The target is the Carboxydocella UPF0342 protein SAMN02745885_00410.

Target sequence: MVNVYDKAYELARALKASPEFLSYTKIKEKLEKDKETWQRIVDFRQKQLEIQARQLQGQKIEEELSQLQNLFNLLAANRDIAEFFQAEYAFSRLMFDIQKIIGEAVGLDMDWEKQMKTGS

Starting nanobody, numbered sequentially along the chain: QVQLQESGGGLVQAGGSLRLSCTVSGRLSMIMVIGWFRQAAGKGREFVAAMWVEFDLTYHTDSVKGRFTISKDSAKNTMYLQMNSLKPEDTAVYYCAHGNGPGHPGPEGAYANWGQGTQVTVSS

In silico complex, binder last:
Amino acid sequence: MVNVYDKAYELARALKASPEFLSYTKIKEKLEKDKETWQRIVDFRQKQLEIQARQLQGQKIEEELSQLQNLFNLLAANRDIAEFFQAEYAFSRLMFDIQKIIGEAVGLDMDWEKQMKTGS
Amino acid sequence: QVQLQESGGGLVQAGGSLRLSCTVSGRLSMIMVIGWFRQAAGKGREFVAAMWVEFDLTYHTDSVKGRFTISKDSAKNTMYLQMNSLKPEDTAVYYCAHGNGPGHPGPEGAYANWGQGTQVTVSS
Repeated sequence: MVNVYDKAYELARALKASPEFLSYTKIKEKLEKDKETWQRIVDFRQKQLEIQARQLQGQKIEEELSQLQNLFNLLAANRDIAEFFQAEYAFSRLMFDIQKIIGEAVGLDMDWEKQMKTGS
Repeated sequence: QVQLQESGGGLVQAGGSLRLSCTVSGRLSMIMVIGWFRQAAGKGREFVAAMWVEFDLTYHTDSVKGRFTISKDSAKNTMYLQMNSLKPEDTAVYYCAHGNGPGHPGPEGAYANWGQGTQVTVSS
């Protein structure tokens, strides 16, 4: 007998065992122990959050986006920071794909892509 | 799918305080941003504050900075908006919403999943 909750927990366990999750957690734990390097990542993420918030408030952000790109390039010269960004993106992509698969399967938000593109 | 439910709204006198809660359930996200928005009668939806959960980073719009504080309780999977020194201008329906962080491989610049909203009314 198939229990949907049992399958959900099986999926959760598979996600925690996935190469994407393991790679992300491994590099994150390494970087968190290096406070100076971790603070550079945190500062970058804060800038990203501020720019996103300003855009939501209708502010022009072109100069800030250019500055953010320059900062990213500087940070990515550090191999561990580059690995962190890569691993973070990969796991986020996996999670996005799984959510899309589930939504498509049950017909919820069938126009997922349209709905998300318009910023609802 | 991430599901969000707000609570804690109500009627309060000017100068008073309320704490809103946003309980988050559903799927995991490494780059999860939870935002608080509000909509006063006859007006568009206004951004209030956000937290990038994985990094414990917060941002508050200027109109609420110093009065409102966003926080989390990871054990309860709950986000809070502490609202102090409330003014009649803060009267609105408050929504929490889930968005993807900048650079996330989802739809760009959008908060996709929204709660049902909770009414906050500040009387003078």

All structures and outcomes here are computational predictions, not laboratory measurements.

When T58I is applied to the binder's CDR2, contact with the target should weaken greatly. T58 hydrogen-bonds to target Q46 through its backbone, whereas the variant cannot be placed reliably on the target. Isoleucine has the same backbone, so that bond alone does not explain the loss.

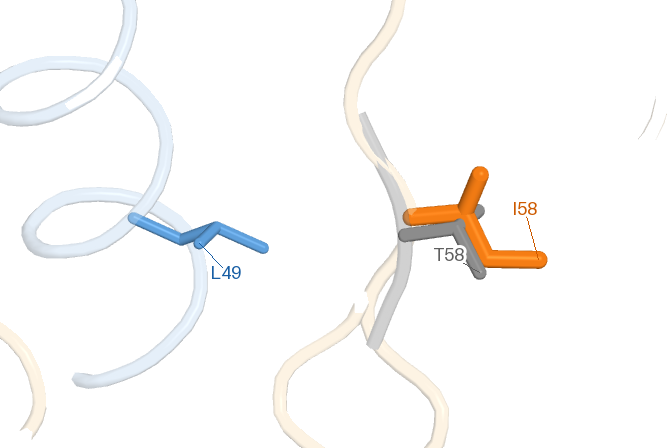
T58I near target L49, overlaid on the earlier pose, with the old side chain gray, the new one orange and target residues blue. Each close-up shows one of several predicted models, with close polar atoms joined by dashes; only those that persist from model to model count as bonds in the text.

For the P102M variant, binding is predicted to be far worse. The CDR3 proline rests against target Q48 and Q52, and with methionine no dependable pose emerges. Proline restricts the backbone, so the substitution may cost the loop its shape.

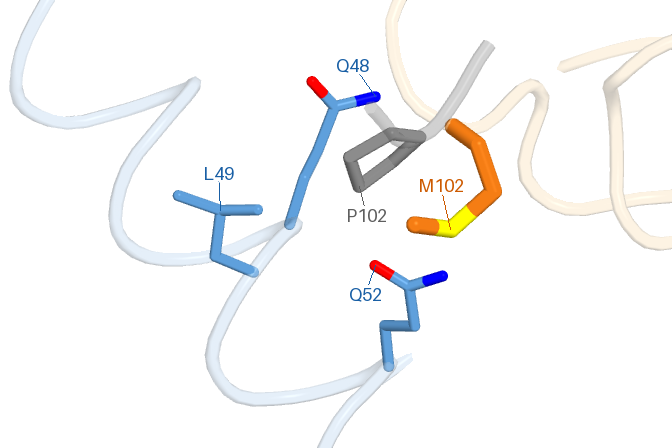
P102M with target Q48, L49 and Q52.

L57F, in CDR2, sharply weakens predicted affinity. The leucine lies against target V42, R45 and Q46, while the phenylalanine variant has no well-defined placement. A rigid aromatic ring probably fits this helix surface less easily than an aliphatic chain.

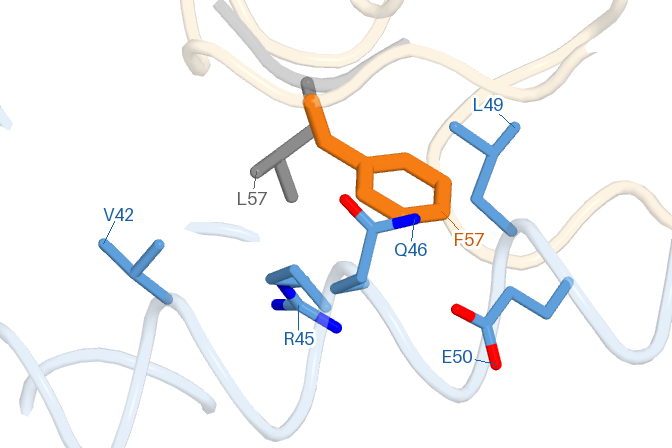
L57F, overlaid on the earlier pose, with target V42, R45, Q46, L49 and E50.

Compared with the running best, still the starting design, F55E produces much looser modelled binding. In CDR2, F55 sits among target W38, R45 and F84, and with glutamate the binding mode becomes uncertain. A carboxylate could in principle pair with R45, but that seems a poor exchange for a ring among aromatic neighbours.

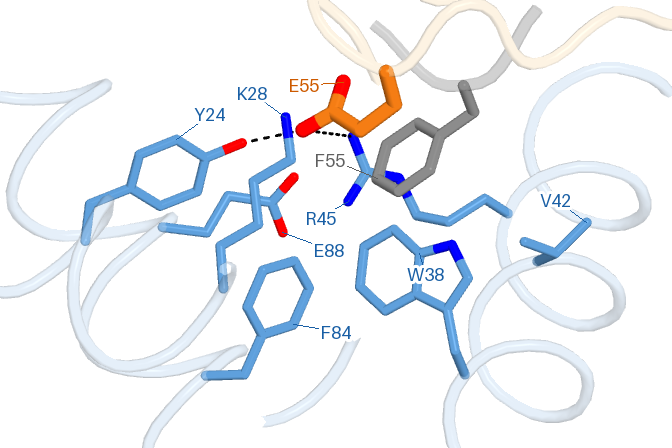
F55E with target residues including W38, R45, F84 and E88.

With P102Y in the binder, predicted affinity falls steeply. Tyrosine replaces the proline that meets target Q48 and Q52, and the model finds no convincing arrangement. As with methionine, added bulk or lost backbone restraint could be responsible.

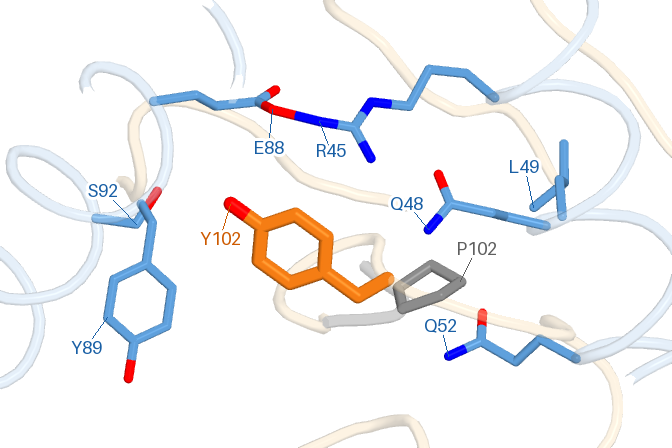
P102Y, overlaid on the earlier pose, with target residues including Q48, Q52, E88 and S92.

When L57I is applied, contact with the target should strengthen. Isoleucine keeps target R45 and Q46 but trades V42 for L49. Elsewhere, binder E54 and H104 reach target E88, the histidine through a hydrogen bond, while binder F47 leaves target L56. Branching closer to the backbone may seat the side chain better without adding volume. This variant becomes the running best.

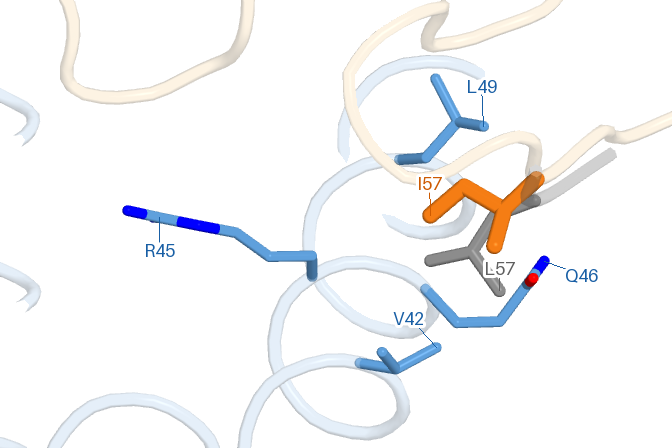
L57I with target V42, R45, Q46 and L49.

The F55Y variant is predicted to bind better. Tyrosine retains the contacts with target W38, R45 and F84 and adds hydrogen bonds to R45 and E88. Binder E54 moves away from the like-charged E88 and forms a salt bridge with target K28, and binder L28 meets target Q99, although binder H104 loses a hydrogen bond to target S92. The site appears to want a ring, with a hydroxyl to serve its polar rim. The substitution is carried forward.

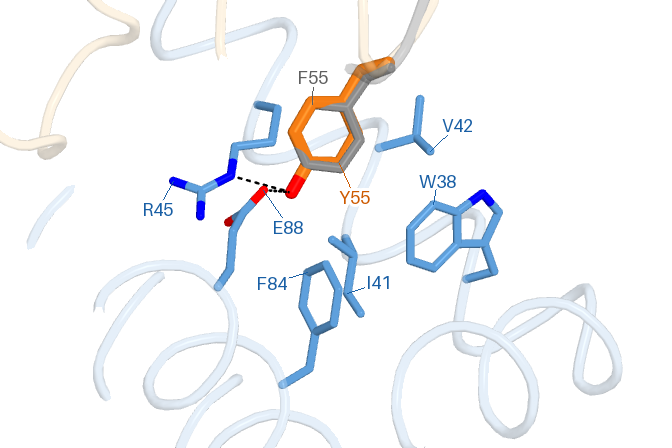
F55Y with target W38, I41, V42, R45, F84 and E88.

S29R, in CDR1, leaves predicted affinity about as it is. Serine only grazes target Q99, while arginine extends along both M95 and Q99. The extra contact may simply offset the cost of ordering a long, flexible side chain. The running best keeps serine.

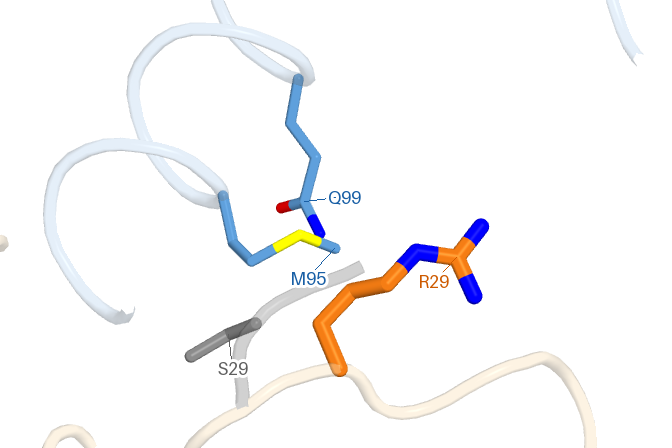
S29R with target M95 and Q99.

Compared with the running best, I31F produces tighter modelled binding. The CDR1 isoleucine touches target E88, whereas phenylalanine settles against Y24, F91 and S92, plausibly a better match because two of these are aromatic. The pose shifts, bringing binder Y55 to target I41 and taking binder L28 and M30 off target Q99 and F91, respectively. Binder E54 loses its salt bridge and returns to the vicinity of E88. The substitution joins L57I/F55Y in the running best.

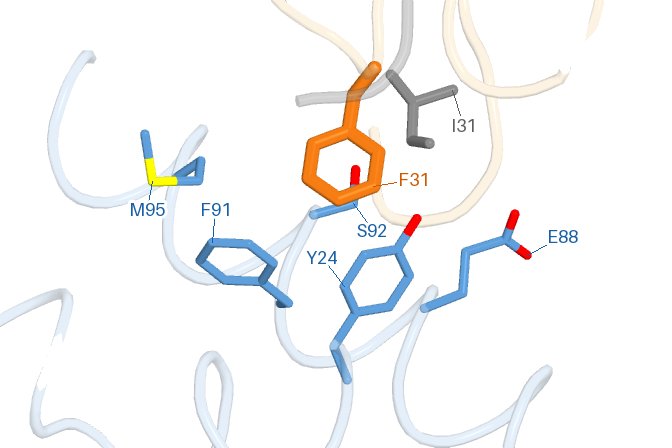
I31F with target Y24, E88, F91, S92 and M95.

When A50G is put into CDR2, predicted affinity falls. Alanine just brushes target L49, and glycine makes no lasting contact. The binder shifts, rearranging its CDR3 contacts, and its framework residues F47 and T61 both lose target Q57. So slight a direct contact suggests that the methyl group matters more for supporting the binder's own structure.

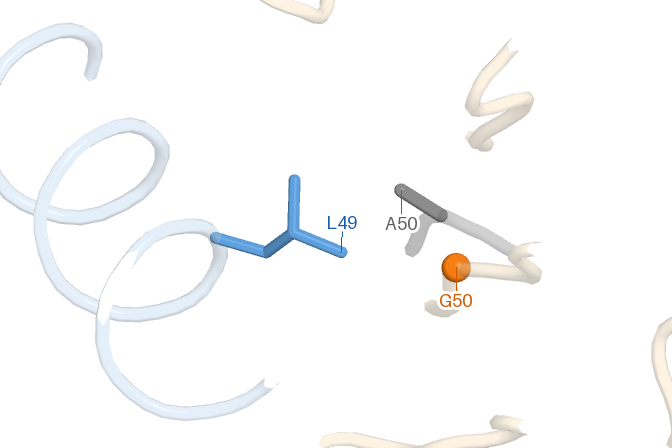
A50G with target L49.

With Y111L applied to CDR3, contact with the target should weaken greatly. Tyrosine lies against target L56, which leucine scarcely reaches. The pose shifts, and despite new contacts elsewhere, binder F31 loses target Y24 and binder Y55 loses target I41. Hydrophobicity alone seems insufficient here without the reach and flat face of the ring.

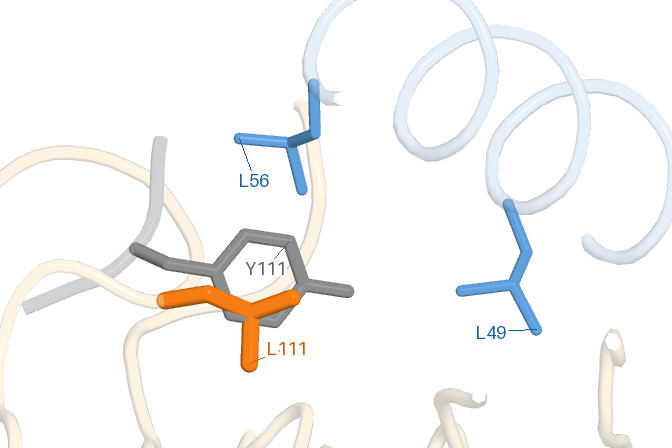
Y111L with target L49 and L56.

For the Y59D variant, modelled binding is far worse. The CDR2 tyrosine spans target L49, E50 and A53, and with aspartate no reliable complex is found. The likely penalty is twofold: a nonpolar patch is uncovered, and a negative charge arrives near E50.

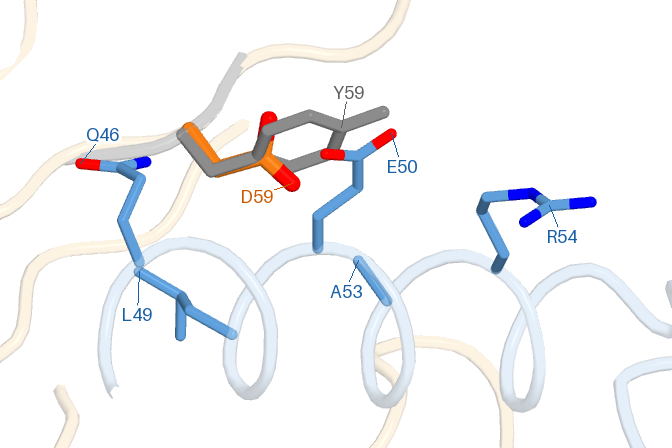
Y59D, overlaid on the earlier pose, with target Q46, L49, E50, A53 and R54.

E54N, in CDR2, severely weakens predicted affinity. Glutamate hydrogen-bonds to target Y24 and lies against E88 despite their like charges, while the shorter asparagine only skims Y24, K28 and E88. The pose shifts, and binder P102 loses its contact with target E88 and its backbone hydrogen bond to S92. Relieving the repulsion apparently does not repay the lost reach and bonding.

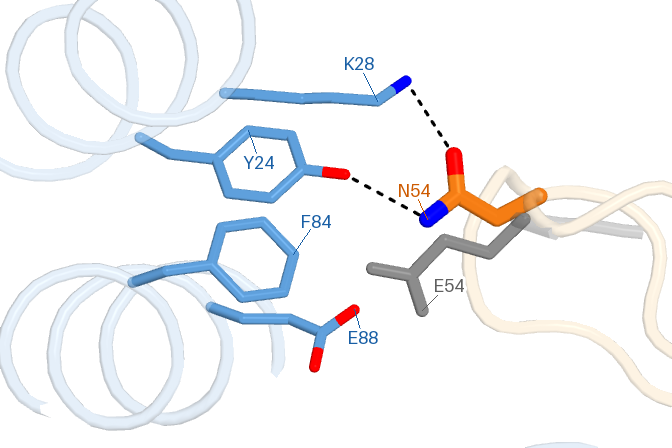
E54N with target Y24, K28, F84 and E88.

Compared with the running best, Y111E produces much looser computed binding. Glutamate keeps no stable target contact, so the tyrosine's hold on target L56 is gone. Binder F31 and Y55 again lose target Y24 and I41, and binder T61 loses its hydrogen bond to target Q57. Together with leucine, this points to a need for a broad ring at this position.

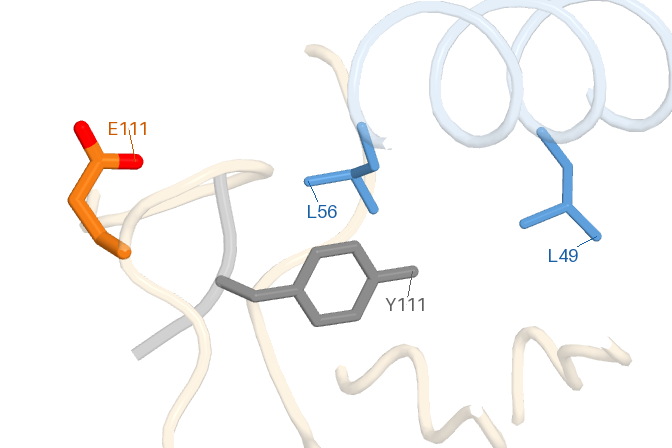
Y111E with target L49 and L56.

When P102Y is put into the current running best, predicted affinity drops sharply. In this background the proline touches target E88 and makes a backbone hydrogen bond to S92. Tyrosine touches both residues but lacks the bond, and in the shifted pose binder H104 and P105 leave target F96. Binder E54 regains its salt bridge with target K28, which does not make up the difference. Proline again seems to set the shape of CDR3.

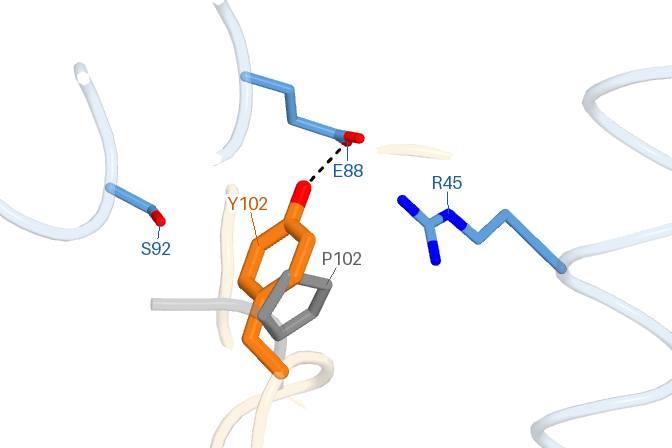
P102Y with target R45, E88 and S92.

When I57Y is applied, contact with the target should weaken greatly. Isoleucine meets target R45, Q46 and L49, whereas tyrosine lies against V42 and R45, giving up the other two. Binder T61 also loses its hydrogen bond to target Q57. As with phenylalanine, an aromatic ring appears to be the wrong shape for this site.

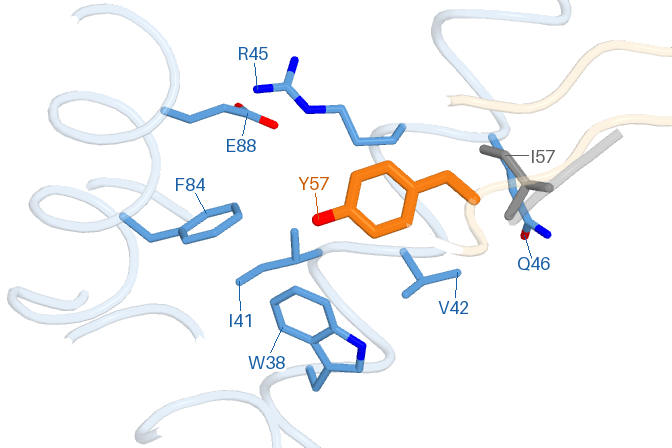
I57Y with target residues including V42, R45 and Q46.

The best design overall is I31F/F55Y/L57I, which has a confidently modelled interface and is predicted to bind far better than the starting nanobody.

Final sequence: QVQLQESGGGLVQAGGSLRLSCTVSGRLSMFMVIGWFRQAAGKGREFVAAMWVEYDITYHTDSVKGRFTISKDSAKNTMYLQMNSLKPEDTAVYYCAHGNGPGHPGPEGAYANWGQGTQVTVSS

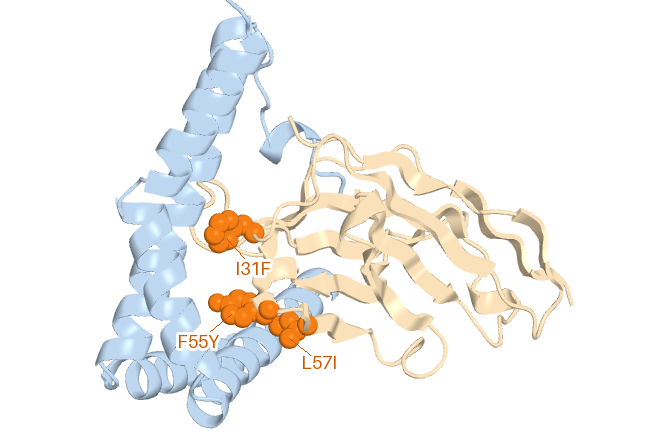
The final complex, with the target pale blue, the binder pale orange and the side chains that differ from the start as orange spheres.

The predictions favor a binder that covers this target's helices with well-placed aromatic side chains. Binder position 31 does better with phenylalanine against target Y24, F91 and S92. Position 55 prefers tyrosine, its ring among target W38, I41 and F84 and its hydroxyl available to R45 and E88. Binder Y59 over target L49, E50 and A53, and binder Y111 against target L56, are both worth keeping. Between these anchors, position 57 favors a compact aliphatic side chain against target R45, Q46 and L49, with isoleucine the best of those tried.

The models also favor retaining binder E54 for its reach to target Y24, P102 for the apparent shape of CDR3, and A50 and T58 for reasons the direct contacts do not settle. Binder W52, lying against target R45, Q48 and L49, contributes to the interface but is untested, and position 29 accepts arginine without predicted gain. The changes to avoid are acids at binder positions 55, 59 and 111, leucine at 111, aromatic rings at 57, and larger side chains in place of P102.